# Stepwise mutation of an antibody Fv against an HPr family protein

The target is a bacterial HPr family phosphocarrier protein.

Target sequence: MECEVTVTILNRLGLHARPACRFAQKASEFNADVWLVKDGKRVDGKNILEILTFACPCGSILKVVADGIDADRAVTDLRTLVENRFGELD

Starting Fv, numbered sequentially along each chain: VH: EVKLVESGGGLVQPGGSRKLSCAASGFTISKYIMAWVRQAPGKGPEWVAFIYQYGDDTYYADTVTGRFTISRENAKNTLYLEMSSLRSEDTAMYYCARLPFSYRNRIEEDYWGQGTSVTVSS VL: DVVMTQTPLSLPVSLGDQASISCRSSQSLLRSSFYDRLHWYLQKPGQSPKLLIYKASFRLSGVPDRFSGSGSGTDFTLKISRVEAEDLGVYFCSQDRYKNPTFGGGTKLEIK

In silico complex, binder last:
Amino acid sequence: MECEVTVTILNRLGLHARPACRFAQKASEFNADVWLVKDGKRVDGKNILEILTFACPCGSILKVVADGIDADRAVTDLRTLVENRFGELD
Amino acid sequence: EVKLVESGGGLVQPGGSRKLSCAASGFTISKYIMAWVRQAPGKGPEWVAFIYQYGDDTYYADTVTGRFTISRENAKNTLYLEMSSLRSEDTAMYYCARLPFSYRNRIEEDYWGQGTSVTVSS
Amino acid sequence: DVVMTQTPLSLPVSLGDQASISCRSSQSLLRSSFYDRLHWYLQKPGQSPKLLIYKASFRLSGVPDRFSGSGSGTDFTLKISRVEAEDLGVYFCSQDRYKNPTFGGGTKLEIK
Repeated sequence: MECEVTVTILNRLGLHARPACRFAQKASEFNADVWLVKDGKRVDGKNILEILTFACPCGSILKVVADGIDADRAVTDLRTLVENRFGELD
Repeated sequence: EVKLVESGGGLVQPGGSRKLSCAASGFTISKYIMAWVRQAPGKGPEWVAFIYQYGDDTYYADTVTGRFTISRENAKNTLYLEMSSLRSEDTAMYYCARLPFSYRNRIEEDYWGQGTSVTVSS
Repeated sequence: DVVMTQTPLSLPVSLGDQASISCRSSQSLLRSSFYDRLHWYLQKPGQSPKLLIYKASFRLSGVPDRFSGSGSGTDFTLKISRVEAEDLGVYFCSQDRYKNPTFGGGTKLEIK
């Protein structure tokens, strides 16, 4: 099963080390593969170091793609995490 | 060592009920998608039900919906399948399985128990 | 439901032979995602099924490199370059692209 959502990075400092870590940790709770896709490139959403290779300042638009048996729950929860600014106030 | 041990099978008459158990060891059952899979003699496997690692989310094959209930008891690290209104076509070996998990572009191996046989015969 | 059709149903071999097993799905297993969701399982005599190859071509850790999977979309092949006694059993293809995951009917690899 394949699911995807488009998200906008809302954190003032963008997708820096702490949000990247929180994203990877949450993504790792799912059996599905999780990918971040931007500008025709993709990185493993469960790998902090790969996520950090994306230059995602505040306002960046990217896709969360999940592929596997729990893909629908994965994109739902990960979208919520991004929309809640990874628990950051700004 | 990951281990899955099924029990509770046997001979049952049509319309009867059974409750299967799967005792898990070597891992925490609530962290994985767990499944019941059945295999009729000489046929391919069939996914019966999943229970997801979060909430009470479940999936059932159309052939068993409304008759079977998957559940788990996390304190005992045990998975269950309650079967009712059994039919001859439910005759199969029933396996407990831990679904594979994707980590950094690698899938972990799956784990299956040895199965427990359910025979529905008049 | 997606129907998985395997051929042949039985494949007699001598040890050391090359073996080739075919799987066809009634719907494409490749969508807008990156991989075909086609998997191969081996069920050795008296044992439960075990995952062997995932996403058409990736070997699970510990699976010998004499096993190779290929194909995309609806047509897939599992090849064994040199059959060993431990390879005997029933091979199943499986898909989990769609809501109702399904298995093929199996191909029995056995000695002539």

All structures and binding effects here are computed predictions that await testing by experiment.

## 1. VL Ser32 to Lys and Tyr35 to His

These CDR-L1 mutations are predicted to weaken binding greatly, so the starting design remains the baseline. VL Ser32 originally hydrogen-bonds to target Glu2, and VL Tyr35 rests against target Trp35. The variant cannot be placed reliably, leaving its contacts unknown.

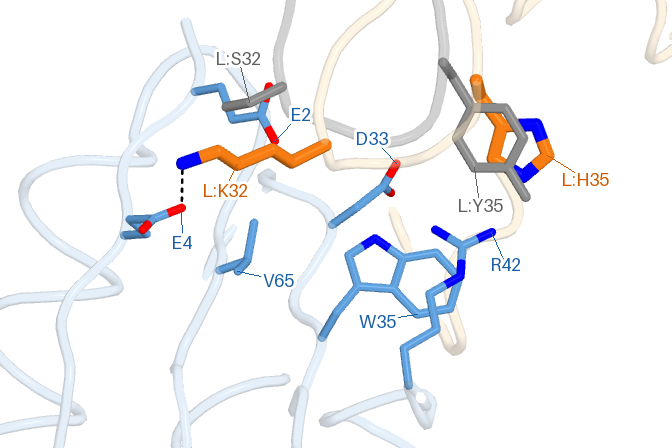
VL Ser32 to Lys and Tyr35 to His near target Glu2 and Trp35, with old side chains gray, new ones orange and target residues blue. These views use one predicted model apiece and draw its polar contacts as dashes; only those that persist from model to model count as bonds in the text.

## 2. VH Phe101 to Val and VL Arg37 to Leu

The pair scores far below the baseline and is dropped. VH Phe101 covers target Ser28 to Asn31, while VL Arg37 hydrogen-bonds to the backbone of target Asp67. A leucine side chain cannot make that bond, but without a dependable model the cause is uncertain.

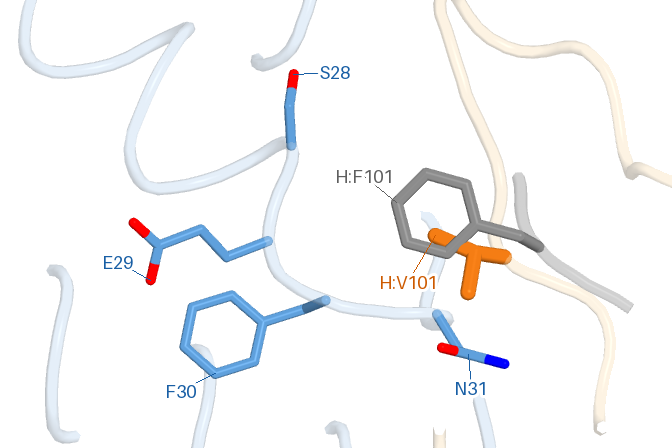
VH Phe101 to Val, overlaid on the earlier pose beside target Ser28 to Asn31.

## 3. VH Phe101 to Lys and VL Pro101 to Leu

This variant is a better predicted binder and becomes the baseline. VH Lys101 keeps only the contact with target Glu29, whose charge may suit it. VL Leu101 grazes target Ile69, where proline had no steady contact. Either mutation could supply the gain.

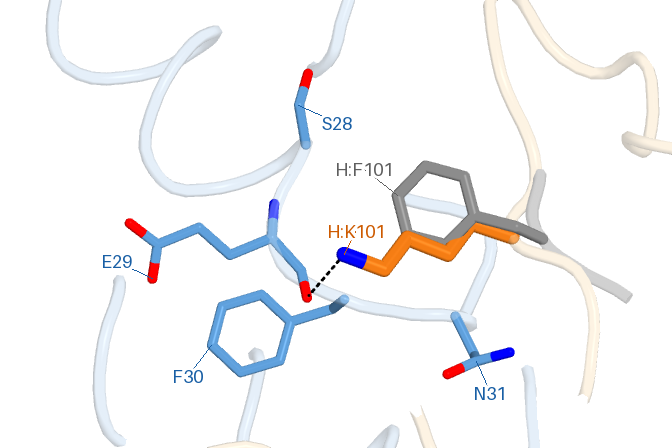
VH Phe101 to Lys beside target Ser28 to Asn31.

## 4. VH Tyr52 to Arg and Tyr54 to Met

The variant is predicted to bind more weakly and is discarded. VH Tyr52 lies against target Ile69, Asp70 and Arg73; arginine retains only Arg73, where like charges probably repel. VH Met54 loses a faint contact with target Glu29.

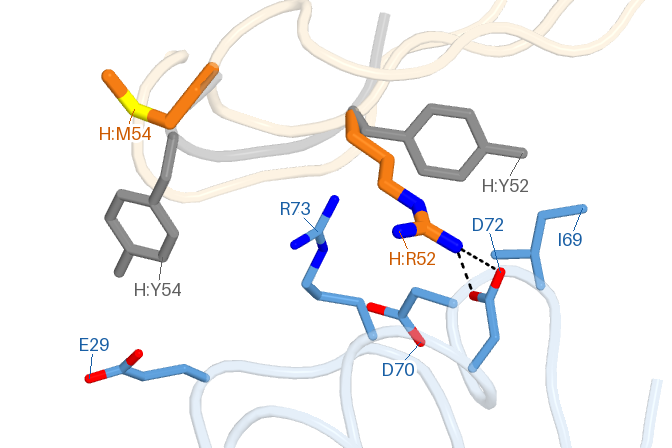
VH Tyr52 to Arg and Tyr54 to Met near target Glu29, Ile69, Asp70 and Arg73.

## 5. VH Arg104 to Phe, VH Arg106 to Gly and VL Tyr35 to Ile

Together these mutations are predicted to strengthen binding, and all enter the baseline. VH Phe104 settles against target Asn47, which arginine only brushed, while VH position 106 makes no steady contact before or after. VL Ile35 keeps target Trp35 and adds Asp33. Elsewhere, VL Lys99 gains a salt bridge to target Asp72. Improved packing may contribute, though no mutation is isolated.

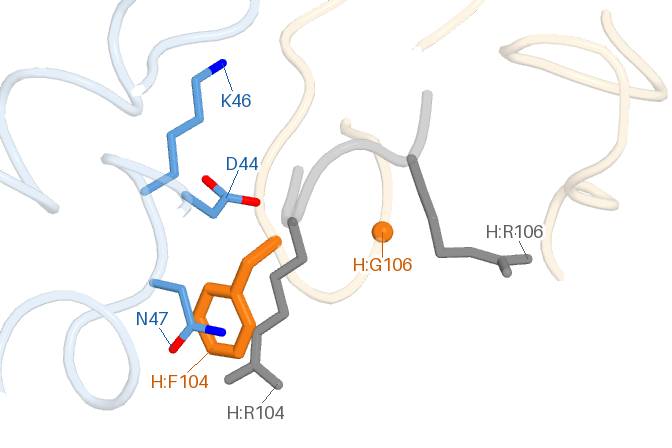
VH Arg104 to Phe and Arg106 to Gly with target Asp44, Lys46 and Asn47.

## 6. VH Tyr52 to Arg and VL Lys99 to Tyr

The result is a far poorer predicted binder, and the baseline stands. The mutations remove VH Tyr52, which hydrogen-bonds to the target Ile69 backbone, and the VL charge paired with target Asp72. Both losses plausibly matter, but the new complex is too uncertain to interpret.

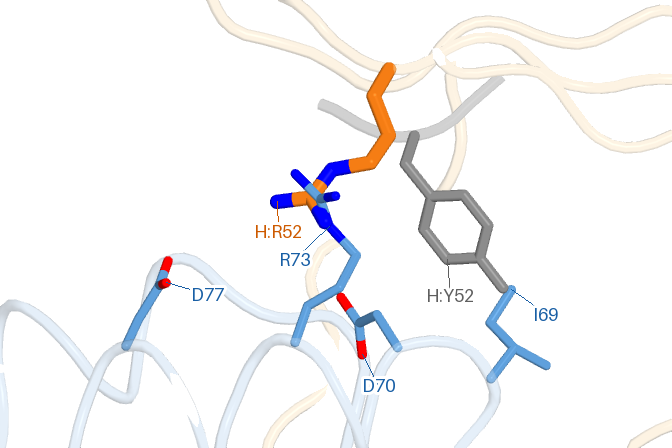
VH Tyr52 to Arg, overlaid on the earlier pose near target Ile69, Asp70 and Arg73.

## 7. VH Phe104 to Ala, VL Arg31 to Ser and VL Lys99 to Tyr

This step scores far below the baseline and is not kept. VH Ala104 trades target Asn47 for Trp35 and Asp44, and VL Ser31 gains a hydrogen bond to target Asp67. VL Tyr99 still meets target Met1 but loses Ile69 and the Asp72 salt bridge. Its presence in step 6 too suggests, without proving, that this tyrosine is costly.

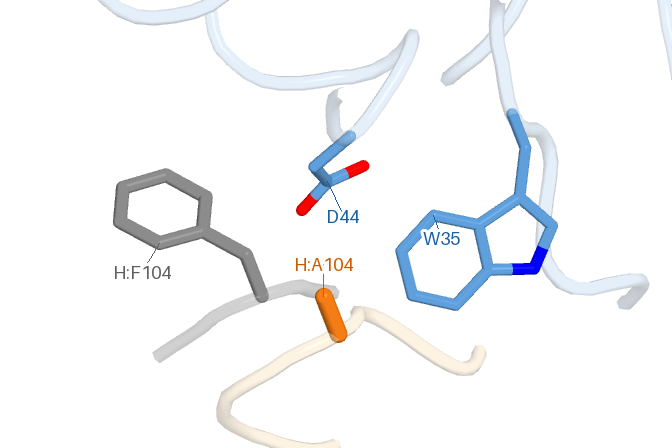
VH Phe104 to Ala near target Trp35 and Asp44, with the old binder superposed on the new pose.

## 8. VL Phe34 to Asp, Arg37 to Asn and Asp96 to Leu

These mutations are predicted to weaken binding and are dropped. VL Asp34 loses the contact with target Arg42. VL Asn37 hydrogen-bonds to target Asp67 but lacks arginine's links to Asn31, Asp33 and Gly68, probably because it is shorter and neutral. Closer packing of VL Leu96 against target Ile69 apparently does not compensate.

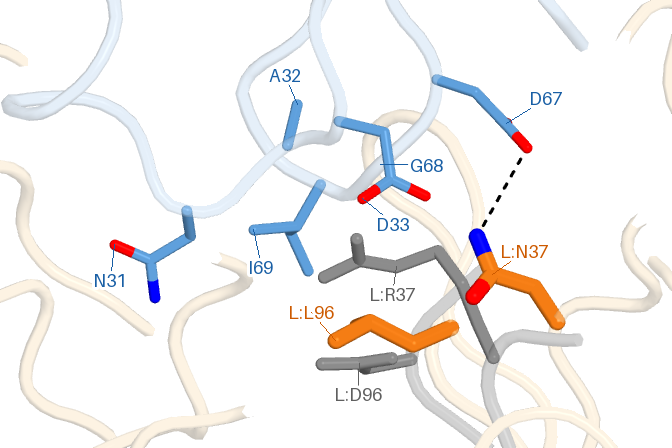
VL Arg37 to Asn and Asp96 to Leu near target Asn31, Asp33, Asp67 and Ile69.

## 9. VH Phe50 to Leu and VL Ser32 to Phe

The pair gives a poorer predicted binder, leaving the baseline unchanged. The smaller VH Leu50 scarcely reaches target Ile69. VL Phe32 exchanges a hydrogen bond to target Glu2 for packing against Glu2 and Val65. Either loss could be responsible.

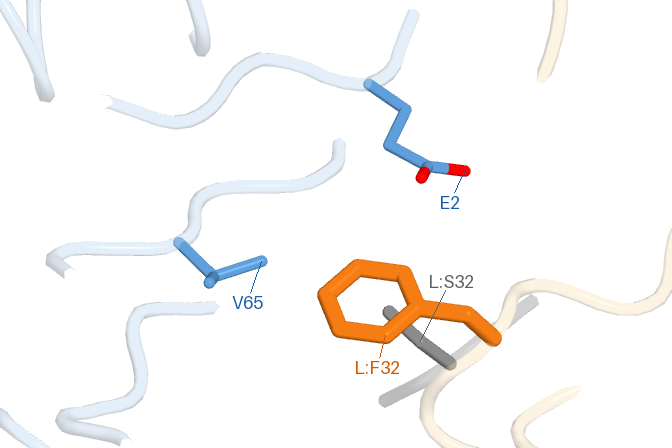
VL Ser32 to Phe beside target Glu2 and Val65.

## 10. VL Ser32 to Asp and Ser33 to Ile

The variant scores about level with the baseline and is not adopted. VL Asp32 loses the hydrogen bond to target Glu2, while VL Ile33 keeps target Trp35 and adds packing and a backbone hydrogen bond with Arg42. Gains and losses may cancel.

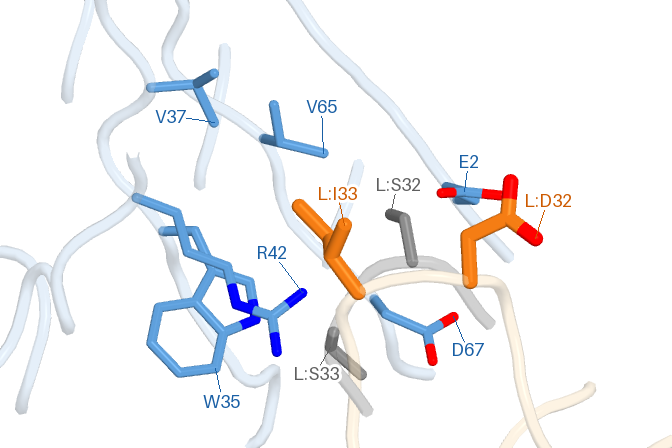
VL Ser32 to Asp and Ser33 to Ile near target Glu2, Trp35 and Arg42.

## 11. VH Tyr52 to Phe and Asp57 to Tyr

This design is predicted to bind more weakly and is set aside. VH Phe52 preserves ring packing but lacks the hydroxyl that bonds to the target Ile69 backbone. VH Tyr57 gives up the salt bridge to target Arg73. VH Asp56 takes over that bridge, apparently without offsetting the losses.

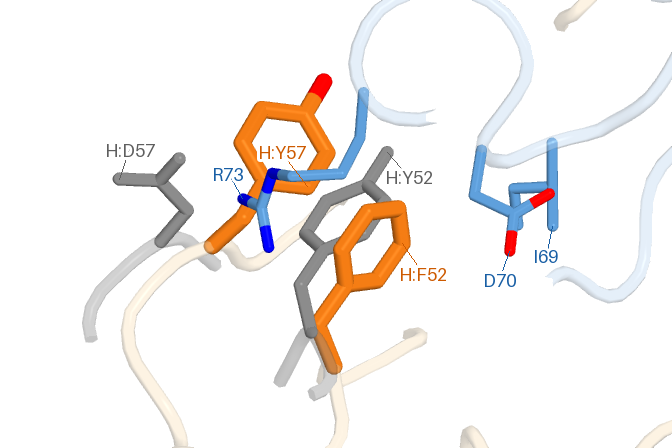
VH Tyr52 to Phe and Asp57 to Tyr beside target Ile69, Asp70 and Arg73.

## 12. VH Phe104 to Ala

Alone, this mutation scores below the baseline and is rejected. Alanine again contacts target Trp35 and Asp44 instead of Asn47, suggesting that the larger ring fits better. The decline is smaller than in step 7, implicating the VL mutations there as well.

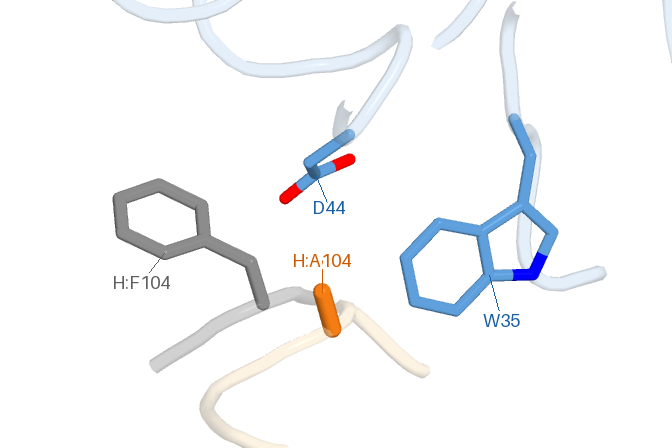
VH Phe104 to Ala beside target Trp35 and Asp44, with the old binder superposed on the new pose.

## 13. VH Asp57 to Ile, VL Tyr98 to Phe and VL Leu101 to Asp

The combination is predicted to weaken binding sharply and is discarded. VH Ile57 cannot pair with target Arg73, although VH Asp56 again does. VL Phe98 loses marginal contacts, and VL Asp101 abandons leucine's packing against target Ile69, a nonpolar side chain probably ill suited to a carboxylate.

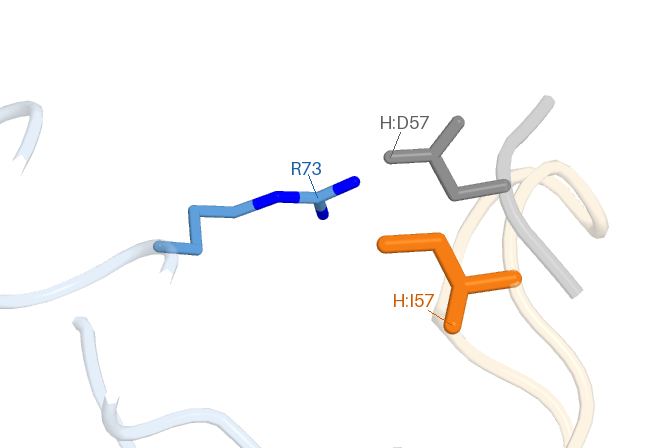
VH Asp57 to Ile beside target Arg73.

## 14. VL Tyr98 to Asn

This variant is predicted to bind more tightly and becomes the baseline. Tyrosine only skims target Met1 and Ile69, and asparagine only Met1, so local contacts do not explain the gain. The effect may be indirect: among other shifts, VH Tyr54 now meets target Phe30 and Arg73.

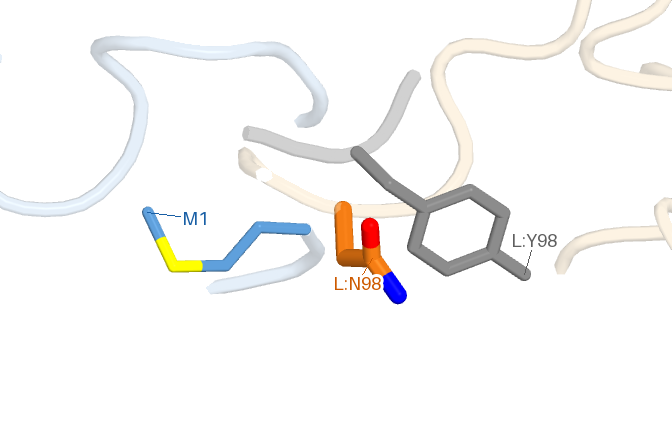
VL Tyr98 to Asn beside target Met1.

## 15. VH Ser102 to Arg and VL Arg31 to Ser

A far poorer predicted binder results, and the baseline holds. VH Arg102 forms salt bridges with target Asp33 and Asp44, but loses serine's hydrogen bonds to Asn31 and approaches the like-charged Lys46. VL Ser31 forfeits a salt bridge to target Glu2. These costs seem to outweigh the new ion pairs.

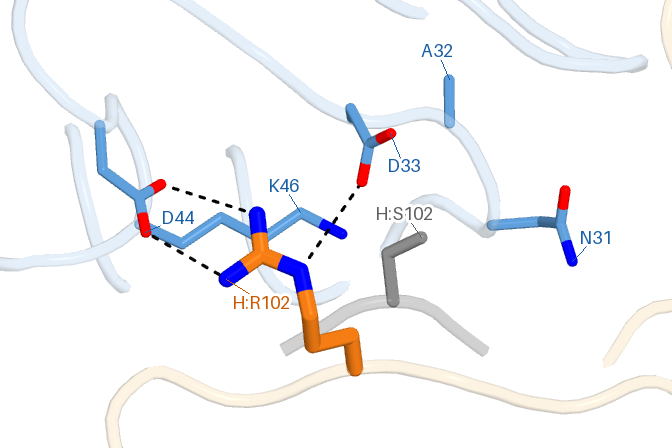
VH Ser102 to Arg among target Asn31, Asp33, Asp44 and Lys46.

## 16. VL Lys99 to Arg

Predicted binding is essentially unchanged, so lysine stays. Arginine preserves the contact with target Met1 and the Asp72 salt bridge, and swaps packing against Ile69 for a hydrogen bond to its backbone. Either long, positive side chain appears adequate.

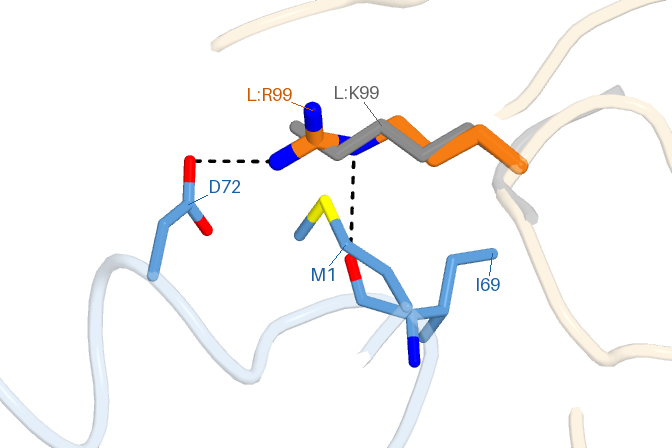
VL Lys99 to Arg near target Met1, Ile69 and Asp72.

## Final design and interface preferences

The best design comes from step 14 and scores far above the start. It carries VH Lys101, Phe104 and Gly106 with VL Ile35, Asn98 and Leu101.

Final sequence: VH: EVKLVESGGGLVQPGGSRKLSCAASGFTISKYIMAWVRQAPGKGPEWVAFIYQYGDDTYYADTVTGRFTISRENAKNTLYLEMSSLRSEDTAMYYCARLPKSYFNGIEEDYWGQGTSVTVSS VL: DVVMTQTPLSLPVSLGDQASISCRSSQSLLRSSFIDRLHWYLQKPGQSPKLLIYKASFRLSGVPDRFSGSGSGTDFTLKISRVEAEDLGVYFCSQDRNKNLTFGGGTKLEIK

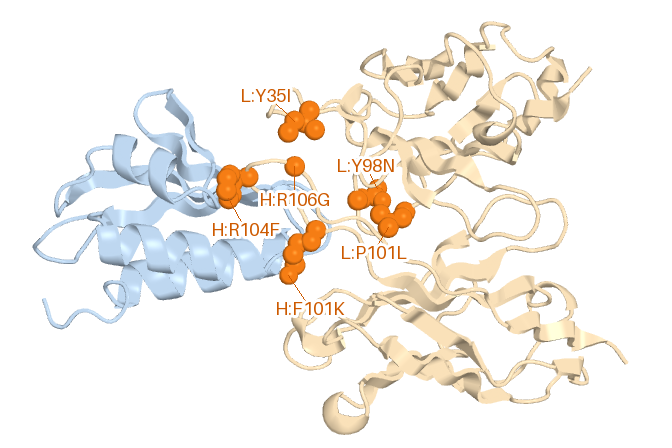
The final complex, with the target pale blue, the binder pale orange and side chains that differ from the start as orange spheres.

The predictions favor nonpolar packing around target Ile69, from VH Phe50 and Tyr52, with the tyrosine hydroxyl bonded to the target backbone. They also favor complementary charges: VH Asp57 for target Arg73, lysine or arginine at VL 99 for target Asp72, VL Arg37 for target Asp33 and Asp67, and VL Arg31 for target Glu2. Small, polar VH Ser102 suits target Asn31 and Asp33, and aromatic VH Phe104 suits target Asp44, Lys46 and Asn47. At VL 98, asparagine is preferred to tyrosine.

The models discourage arginine at VH 52 or 102, close to positive target residues, as well as alanine at VH 104, tyrosine at VL 99 and aspartate at VL 101. Only VH 104, VL 98 and VL 99 are tested singly, so the other preferences are inferences from combined mutations.